Client: My target is an SCP2 domain-containing protein from Pseudonocardiaceae. The site mixes greasy side chains with charges of both signs, so how does a nanobody bury the former without stranding the latter?

Target sequence: MSAVEFMSPEHVTAMNALLRDDPTVRAACARVPGRRVLAYRLADGPGGRDVHWTVTVGGTGGTVRFGLDEVPDPDVLVVGEWPRMIRATRASRDGVEQDPGCTAEGDTAVLAEIGEALAVARAVATLPVEFPELPGERHEG

Starting nanobody: QVQLVESGGGLVQAGGSLRLSCAASGSDISDASLGWYRQAPGKQRELVAAIMDFGPILYADSVKGRFTLSRDNAKNTVYLQMNSLKPEDTAVYYCNVFSPGSYWGQGTQVTVSS

Backbone model:
């Protein structure tokens, strides 16, 4: 399977297809009280624009679903910078933890409620990805 | 079976520091989602710091710049360094690991006096 770009429309579609009917994800989501929405708003994305990621847990269908549109009134909003988030995420996939410099706003108790469902979703829907090249990055200098 | 043991809580004066530890056994935490949560009397449990499955370390606004989450994979232990403590930080602090399954420690009391 060819790698897709991290959090591209193709990546989100592929993850959602793997999650849609997975019984393990559904079981974890059944333990979440109702529908929960985690959103990211990341400044300085491609073209200087904000990038939006969303994760919806539970509710109709009882699964984990990713999205790329801004949503109104999420339970938790993570605010940060897209290049720093991509760099930190890429490093984490390589076993190196870096601080993304982001903050969480809203009902952060929700993160404990959805954590198991997100962990199960990761086990089901982790795919090989390529990370976008970031402004100012150079290999070997 | 995953077991989590928190330690490092106690009584401290405002402005002081504490370092909480969460030692895990029965599972390797190097790839786990994990975090610290706290619950004060009469309040809901709230996030303090977490390593998210789909991202790096996240801090609550109320503790950013004062608390630092770290992980020592060789000791299978996660830490919460708490500096510049305030009375509002008084709570029971819980370690949580998500991978696979959800595991919580029994909690450690942190009390910050004026």
């Amino acid at each position: 399977m060819s790698a897709v770009e991290f959090m591209s429309p193709e990546h989100v579609t592929a993850m959602n297809a793997l999650l849609r009917d997975d019984p393990t994800v559904r079981a974890a989501c059944a333990r979440v009280p109702g529908r929960r929405v985690l959103a990211y708003r990341l400044a300085d994305g491609p073209g200087g624009r904000d990038v939006h990621w969303t994760v919806t847990v539970g509710g109709t269908g009882g699964t984990v679903r990713f999205g790329l549109d801004e949503v109104p009134d999420p339970d938790v909003l993570v605010v940060g910078e897209w290049p720093r988030m991509i760099r930190a995420t890429r490093a984490s996939r390589d076993g190196v933890e870096q601080d993304p410099g982001c903050t969480a706003e809203g009902d952060t108790a929700v993160l404990a409620e959805i954590g198991e469902a997100l962990a199960v979703a990761r086990a089901v829907a982790t795919l090989p990805v390529e990370f976008p090249e970031l402004p100012g990055e150079r290999h070997e200098g | 079976q995953v077991q989590l043991v928190e330690s490092g809580g106690g009584l401290v004066q405002a402005g002081g520091s504490l370092r909480l530890s969460c030692a895990a056994s029965g599972s390797d935490i190097s790839d786990a989602s994990l975090g610290w949560y706290r619950q004060a009397p009469g309040k809901q449990r709230e996030l303090v710091a977490a390593i998210m499955d789909f991202g790096p370390i996240l801090y609550a606004d109320s503790v950013k710049g004062r608390f630092t989450l770290s992980r020592d994979n060789a000791k299978n232990t996660v830490y919460l360094q708490m500096n510049s403590l305030k009375p509002e930080d008084t709570a029971v602090y819980y370690c949580n690991v998500f991978s696979p399954g959800s595991y919580w420690g029994q909690g450690t009391q942190v009390t910050v006096s004026s």

Consultant: We can follow that through rounds of binder mutations, each compared with the parent, the best design so far. All structures and outcomes here come from computation, and none from experiment. Numbering is sequential along each chain, with no antibody scheme.

Client: Round 1 combines I51L and F54Y in CDR2 with S99V in CDR3. What do the old residues touch?

Consultant: That is unknown, because the starting nanobody has no reliable placement on the target. The trio is predicted to weaken binding. The variant is unplaced too, so contacts offer no explanation and the parent stays.

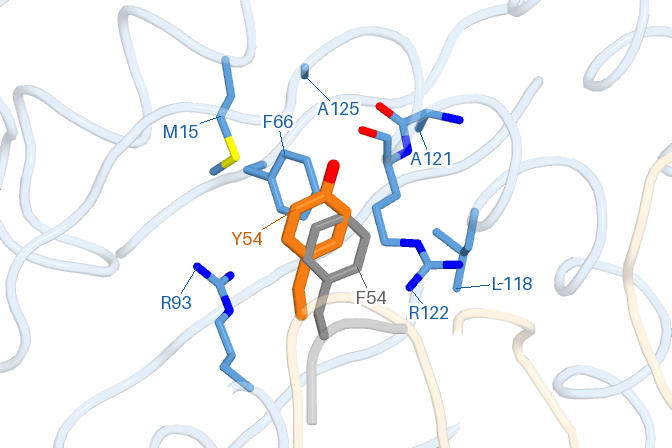
F54Y with target Phe66, Leu118 and Arg122, showing the old side chain in gray, the new in orange and target residues in blue. These views use one predicted model apiece and draw its polar contacts as dashes; only those that persist from model to model count as bonds in the text.

Client: Round 2 pairs F54M with L58Q, both in CDR2.

Consultant: This variant is less likely to bind, by the model. It trades a ring for a flexible chain and a leucine for an amide. Losing hydrophobic surface may matter, but there is no dependable pose to confirm it.

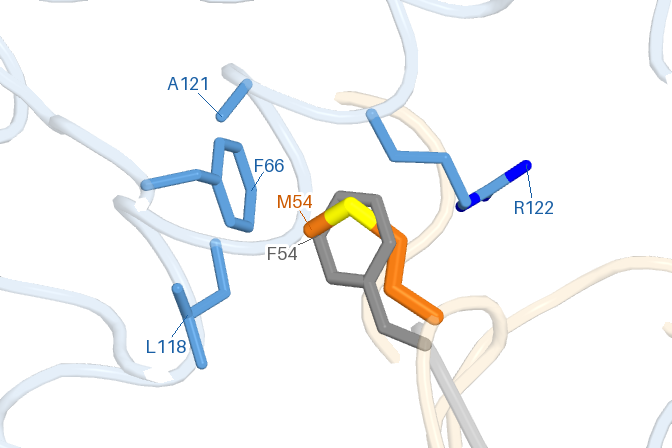
F54M with target Phe66, Leu118 and Arg122.

Client: And L58Q with Y59E, in round 3?

Consultant: These are also predicted to weaken binding. Two neighboring CDR2 residues become more polar, one of them charged, and the binder remains unplaced. Since Gln58 always comes with a partner, its own effect is unknown.

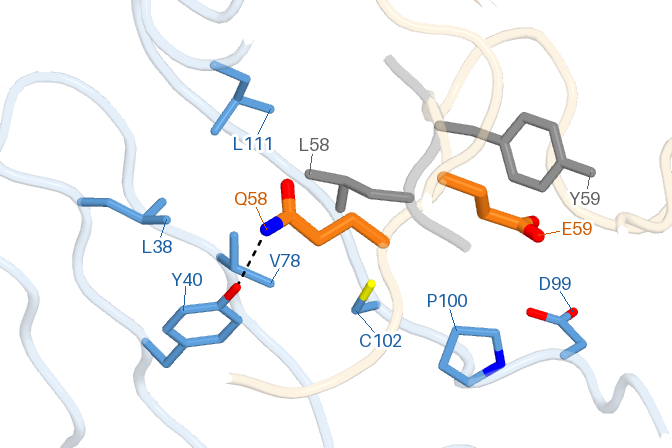
L58Q and Y59E with target Val78, Cys102 and Leu111.

Client: Round 4 changes CDR3 with F98I and S102F.

Consultant: The model makes binding less likely. The loop loses an aromatic ring at one position and gains one at another, with no trustworthy interface to show which matters.

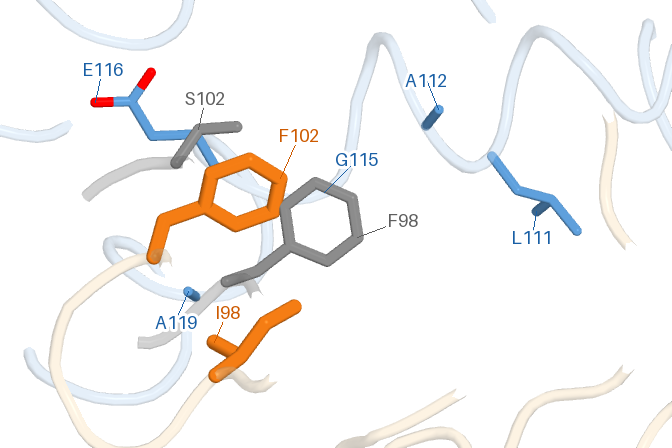
F98I and S102F with target Ala112, Gly115 and Glu116.

Client: What about L58Y and Y59F in round 5?

Consultant: The pair is predicted to weaken binding. Position 58 grows into a ring while 59 sheds its hydroxyl, and no clear pose emerges.

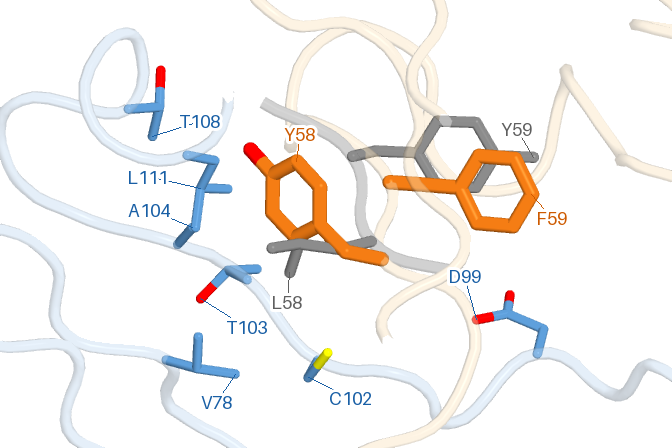
L58Y and Y59F with target Val78, Thr103 and Ala104.

Client: Round 6 brings G55Q and L58I to CDR2.

Consultant: Predicted binding is about unchanged, so the parent stays. Isoleucine preserves leucine's size and hydrophobicity, while glutamine adds a side chain where glycine has none. Both may be tolerated, or their effects may cancel; the placement is still uncertain.

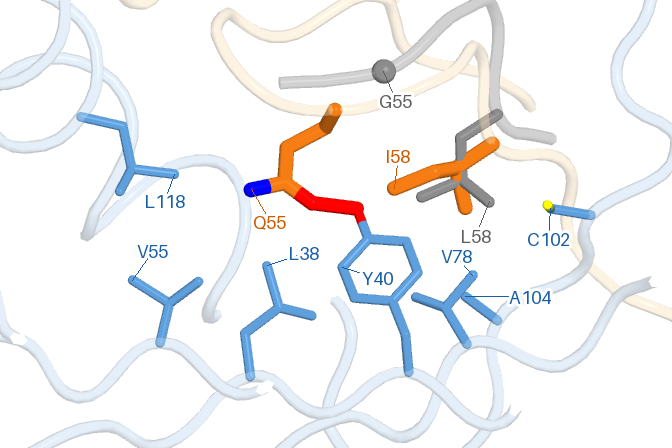
L58I and G55Q with target Tyr40, Val78 and Cys102.

Client: Round 7 takes L58K with S102L.

Consultant: By the model, that design is less likely to bind. CDR2 gains a positive charge and CDR3 a greasy side chain, neither with an identifiable partner on the target.

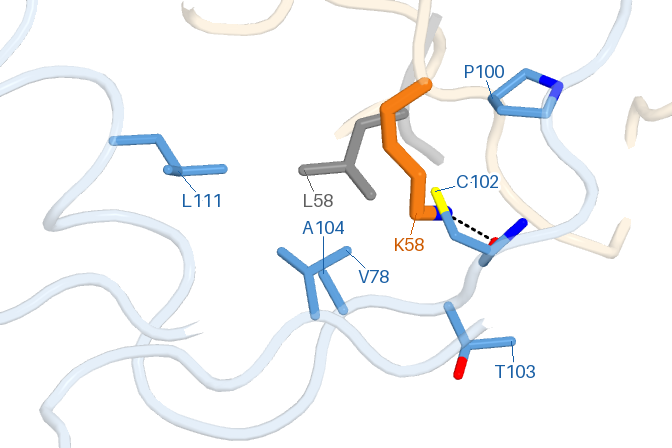
L58K with target Val78, Cys102 and Ala104.

Client: How do D53S, I57D and S102F fare in round 8?

Consultant: Together they are predicted to weaken binding. In effect, CDR2's negative charge moves from 53 to a formerly hydrophobic position, and CDR3 gains a ring. Without a settled pose, the cause stays open.

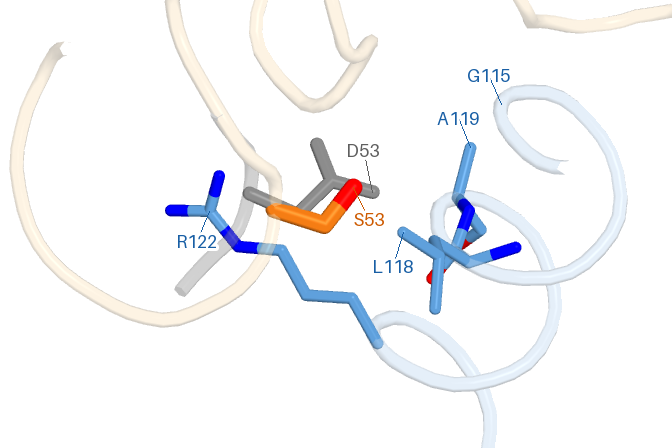
D53S with target Leu118, Ala119 and Arg122.

Client: Round 9 puts two valines in CDR2, F54V and I57V.

Consultant: Binding becomes less likely, by the model. Both side chains stay hydrophobic but shrink. They may offer too little surface to bury, though this complex is too uncertain to tell.

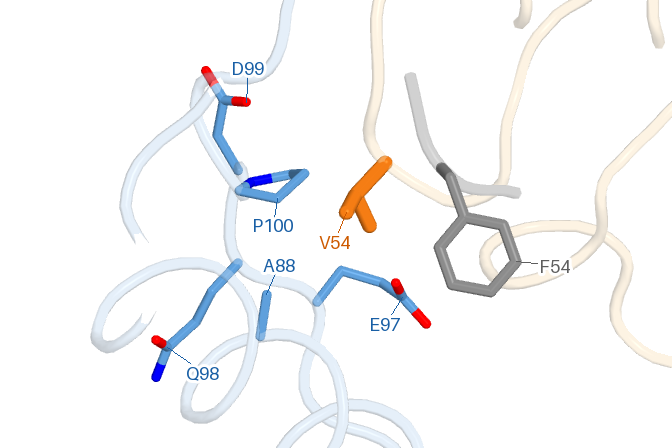
F54V with target Ala88, Asp99 and Pro100, the old binder laid onto the new pose.

Client: Round 10 changes the CDR2 neighbors, M52Y and D53Q.

Consultant: The prediction is that they weaken binding, again with no credible pose. As in round 8, the acid at 53 disappears, but accompanying mutations obscure its role both times.

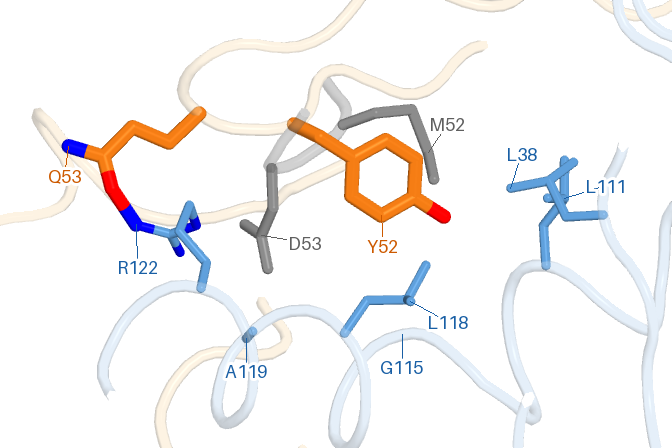
D53Q and M52Y with target Leu111, Leu118 and Arg122.

Client: What happens with I57T, L58Y and S102T in round 11?

Consultant: The variant is less likely to bind than the parent, by the model. Two aliphatic CDR2 residues give way to hydroxyl-bearing ones, and CDR3 gains a methyl group. No reliable contacts explain the result.

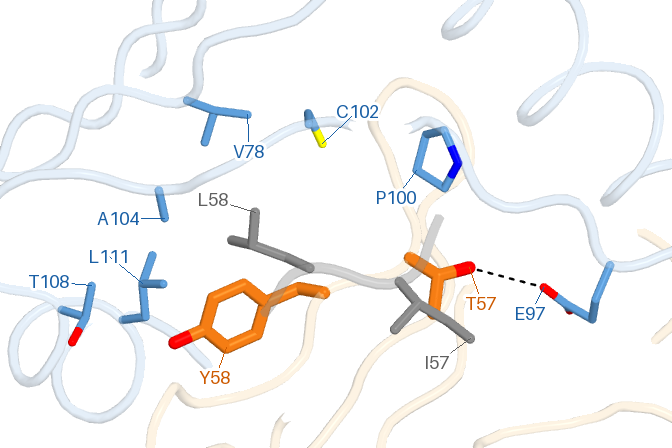
L58Y and I57T with target Val78, Pro100 and Cys102.

Client: Round 12 spans all three loops with D31Y, F54Y and F98L.

Consultant: It is predicted to weaken binding. Tyr54 recurs, now with an acid removed from CDR1 and a ring from CDR3. The binder still finds no definite position, and the starting sequence remains the parent.

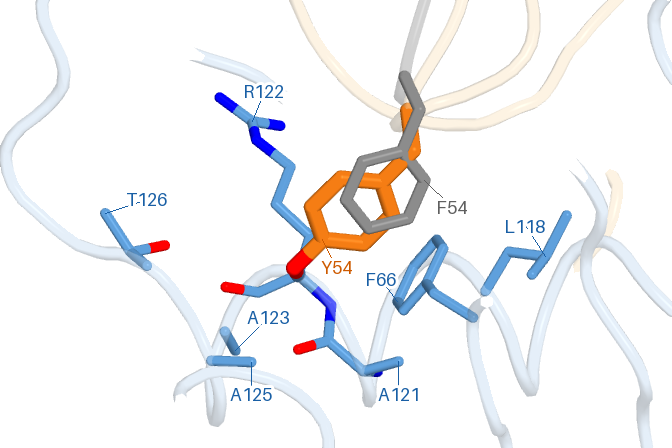
F54Y with target Phe66, Arg122 and Ala125.

Client: Round 13 pairs I57L in CDR2 with G101R in CDR3. Do the old residues have known partners?

Consultant: None, as the parent is unplaced. This pair is predicted to strengthen binding greatly, and it becomes the new parent, with a credible pose. Binder Arg101 forms a salt bridge with target Glu116 and lies against target Arg31, despite their like charges. Binder Leu57 only grazes the target loop of Gln98, Asp99 and Pro100. The salt bridge plausibly helps fix the orientation, but neither mutation appears alone, so they share the credit.

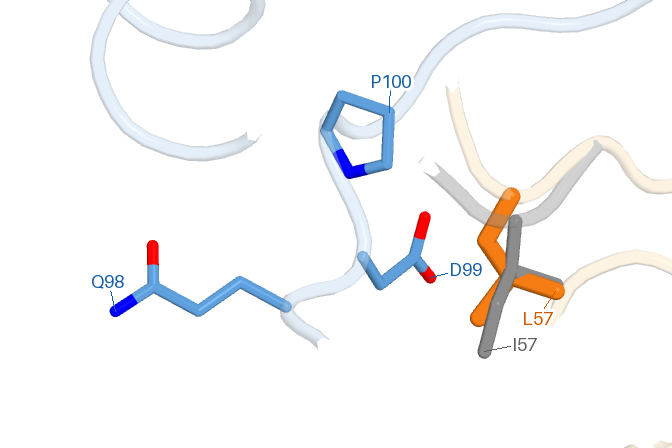
I57L with target Gln98, Asp99 and Pro100.

Client: Round 14 applies F54Y and R101W. What do those positions contact in the parent?

Consultant: Binder Phe54 rests against target Phe66, and binder Arg101 pairs with target Glu116 beside Arg31. The variant is far less likely to bind, by the model, and is dropped. The defined pose vanishes. Tryptophan cannot form the salt bridge, and tyrosine brings a hydroxyl to a nonpolar contact, so either could be responsible.

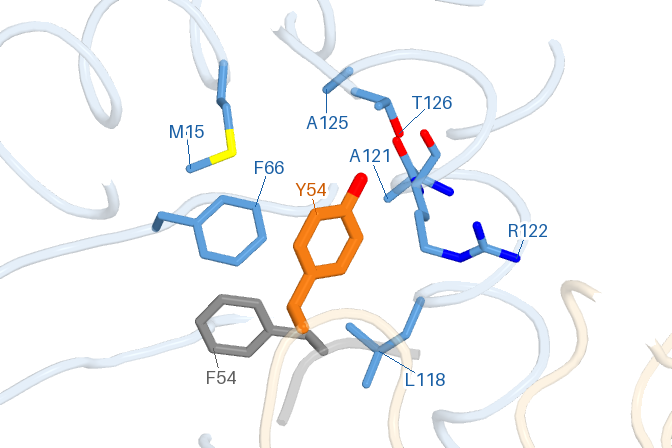
F54Y with target Met15, Phe66 and Leu118.

Client: Round 15 combines S33D in CDR1 with F98I in CDR3. What is there beforehand?

Consultant: Binder Ser33 has no lasting contact, while binder Phe98 covers target Ala112, Gly115 and Glu116 on a helix. The mutations are predicted to strengthen binding, and both carry forward. Binder Asp33 makes a salt bridge with target Arg122, and the smaller Ile98 keeps only target Gly115.

CDR2's contacts change as well. Binder Asp53 leaves target Leu118 and Ala119 and gains a salt bridge with Arg93, while binder Phe54 exchanges target Phe66 for Phe6 and Leu42. The added charge pairs probably help. F98I also belongs to round 4's unfavorable pair, so its worth may depend on context, or Asp33 may supply the gain.

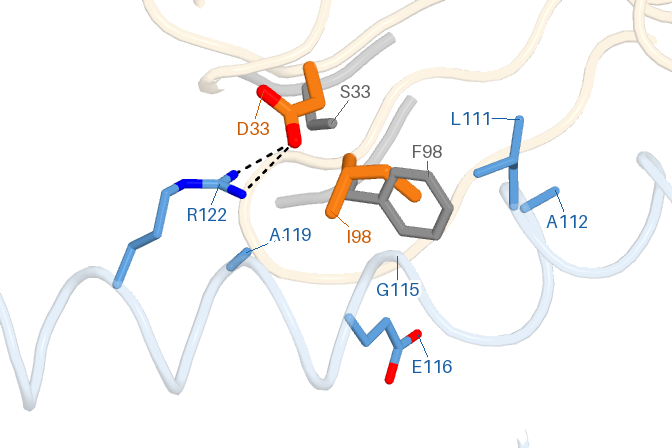
F98I and S33D with target Gly115, Glu116 and Arg122.

Client: Round 16 is Y59K in CDR2 and I98M in CDR3. What do the outgoing residues do?

Consultant: Binder Tyr59 makes a backbone-to-backbone hydrogen bond with Ala104 on a target strand, and binder Ile98 sits against target Gly115. The change is predicted to weaken binding sharply, so the parent stays. The pose shifts, leaving Lys59 without a stable partner. Met98 reaches target Ala112 as well as Gly115, but binder Asp53 loses its bridge to target Arg93, and binder Phe54 leaves target Phe6 and Met7 for Arg122.

Lysine has the same backbone groups as tyrosine, so the lost hydrogen bond is probably an indirect effect. Either mutation might displace the binder, and Met98's extra contact apparently cannot compensate.

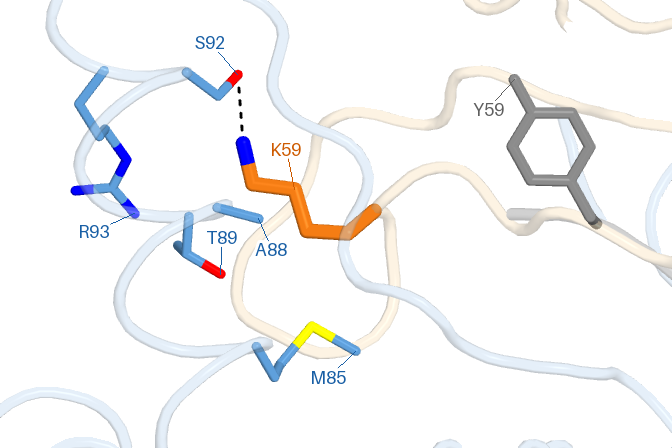
Y59K with target Met85, Thr89 and Arg93, the old binder laid onto the new pose.

Client: Round 17 makes D53E, G55P and L58V, all in CDR2. What do the originals touch?

Consultant: Binder Asp53 bridges to target Arg93 and leans on Arg122. Binder Gly55 just brushes target Met85 and Thr89, and binder Leu58 lies across target Val78, Cys102, Thr103 and Ala104. The new design is more likely to bind, by the model, and replaces the parent.

Glu53, longer by a methylene, forms salt bridges with both target arginines. Pro55 nestles against target Tyr40, Met85 and Cys102, and its ring may also stiffen the loop. Val58 gives up target Val78 but keeps the other strand contacts, and binder Phe54 loses target Leu42. Better charge pairing and a filled hydrophobic gap likely outweigh those losses, though no variant separates the three mutations.

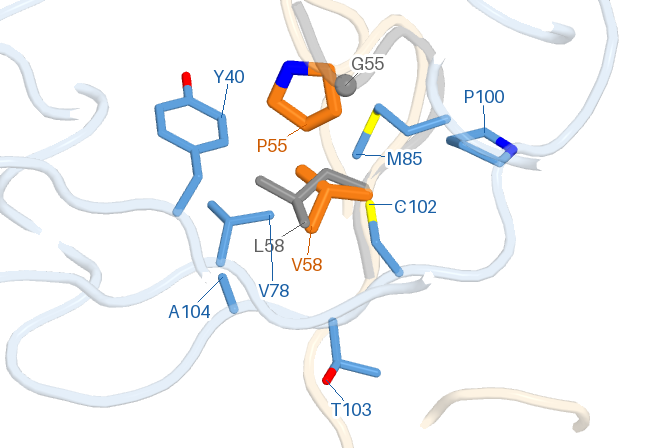
L58V and G55P with target Tyr40, Met85, Cys102 and Ala104.

Client: Which design is best overall?

Consultant: The one from round 17, carrying S33D, D53E, G55P, I57L, L58V, F98I and G101R. It is far more likely to bind than the start, by the model, and its predicted interface is well defined.

Final sequence: QVQLVESGGGLVQAGGSLRLSCAASGSDISDADLGWYRQAPGKQRELVAAIMEFPPLVYADSVKGRFTLSRDNAKNTVYLQMNSLKPEDTAVYYCNVISPRSYWGQGTQVTVSS

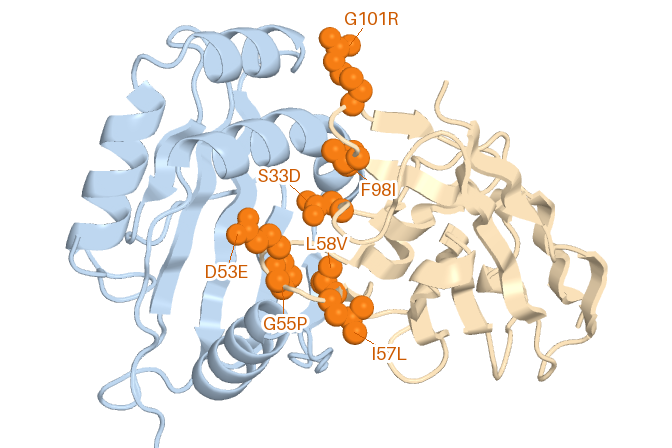
The whole final complex, with the target pale blue, the binder pale orange and side chains that differ from the start as orange spheres.

Client: So what does this target want from a binder?

Consultant: The predictions favor a hydrophobic CDR2 supported by acids. Binder Phe54 sits among target Phe6, Met7, Tyr40, Trp53, Met85 and Thr89. Around it, binder Met52, Pro55, Pro56 and Leu57 supply nonpolar contacts, and compact Val58 meets the target strand where binder Tyr59 makes its backbone hydrogen bond. Acids at binder positions 33 and 53 answer target Arg122, with glutamate at 53 also reaching Arg93.

In CDR3, they favor Ile98 against target Gly115, Ser102 hydrogen-bonding through its backbone to target Glu116, and arginine at 101. That arginine still touches target Glu116, although its earlier salt bridge is not evident in the final model and target Arg31 remains close. The framework contributes too: binder Tyr37, Leu47 and Trp104 cover the target helix around Thr108 and Ala112, while binder Asp61 and Lys64 meet target Thr103.

The predictions discourage replacing binder Phe54, Tyr59 or Ser102, neutralizing position 53, placing polar or aromatic side chains at 58, and swapping Arg101 for tryptophan. Those warnings all rest on combined mutations, mostly without a reliable pose, so none is established for a single residue.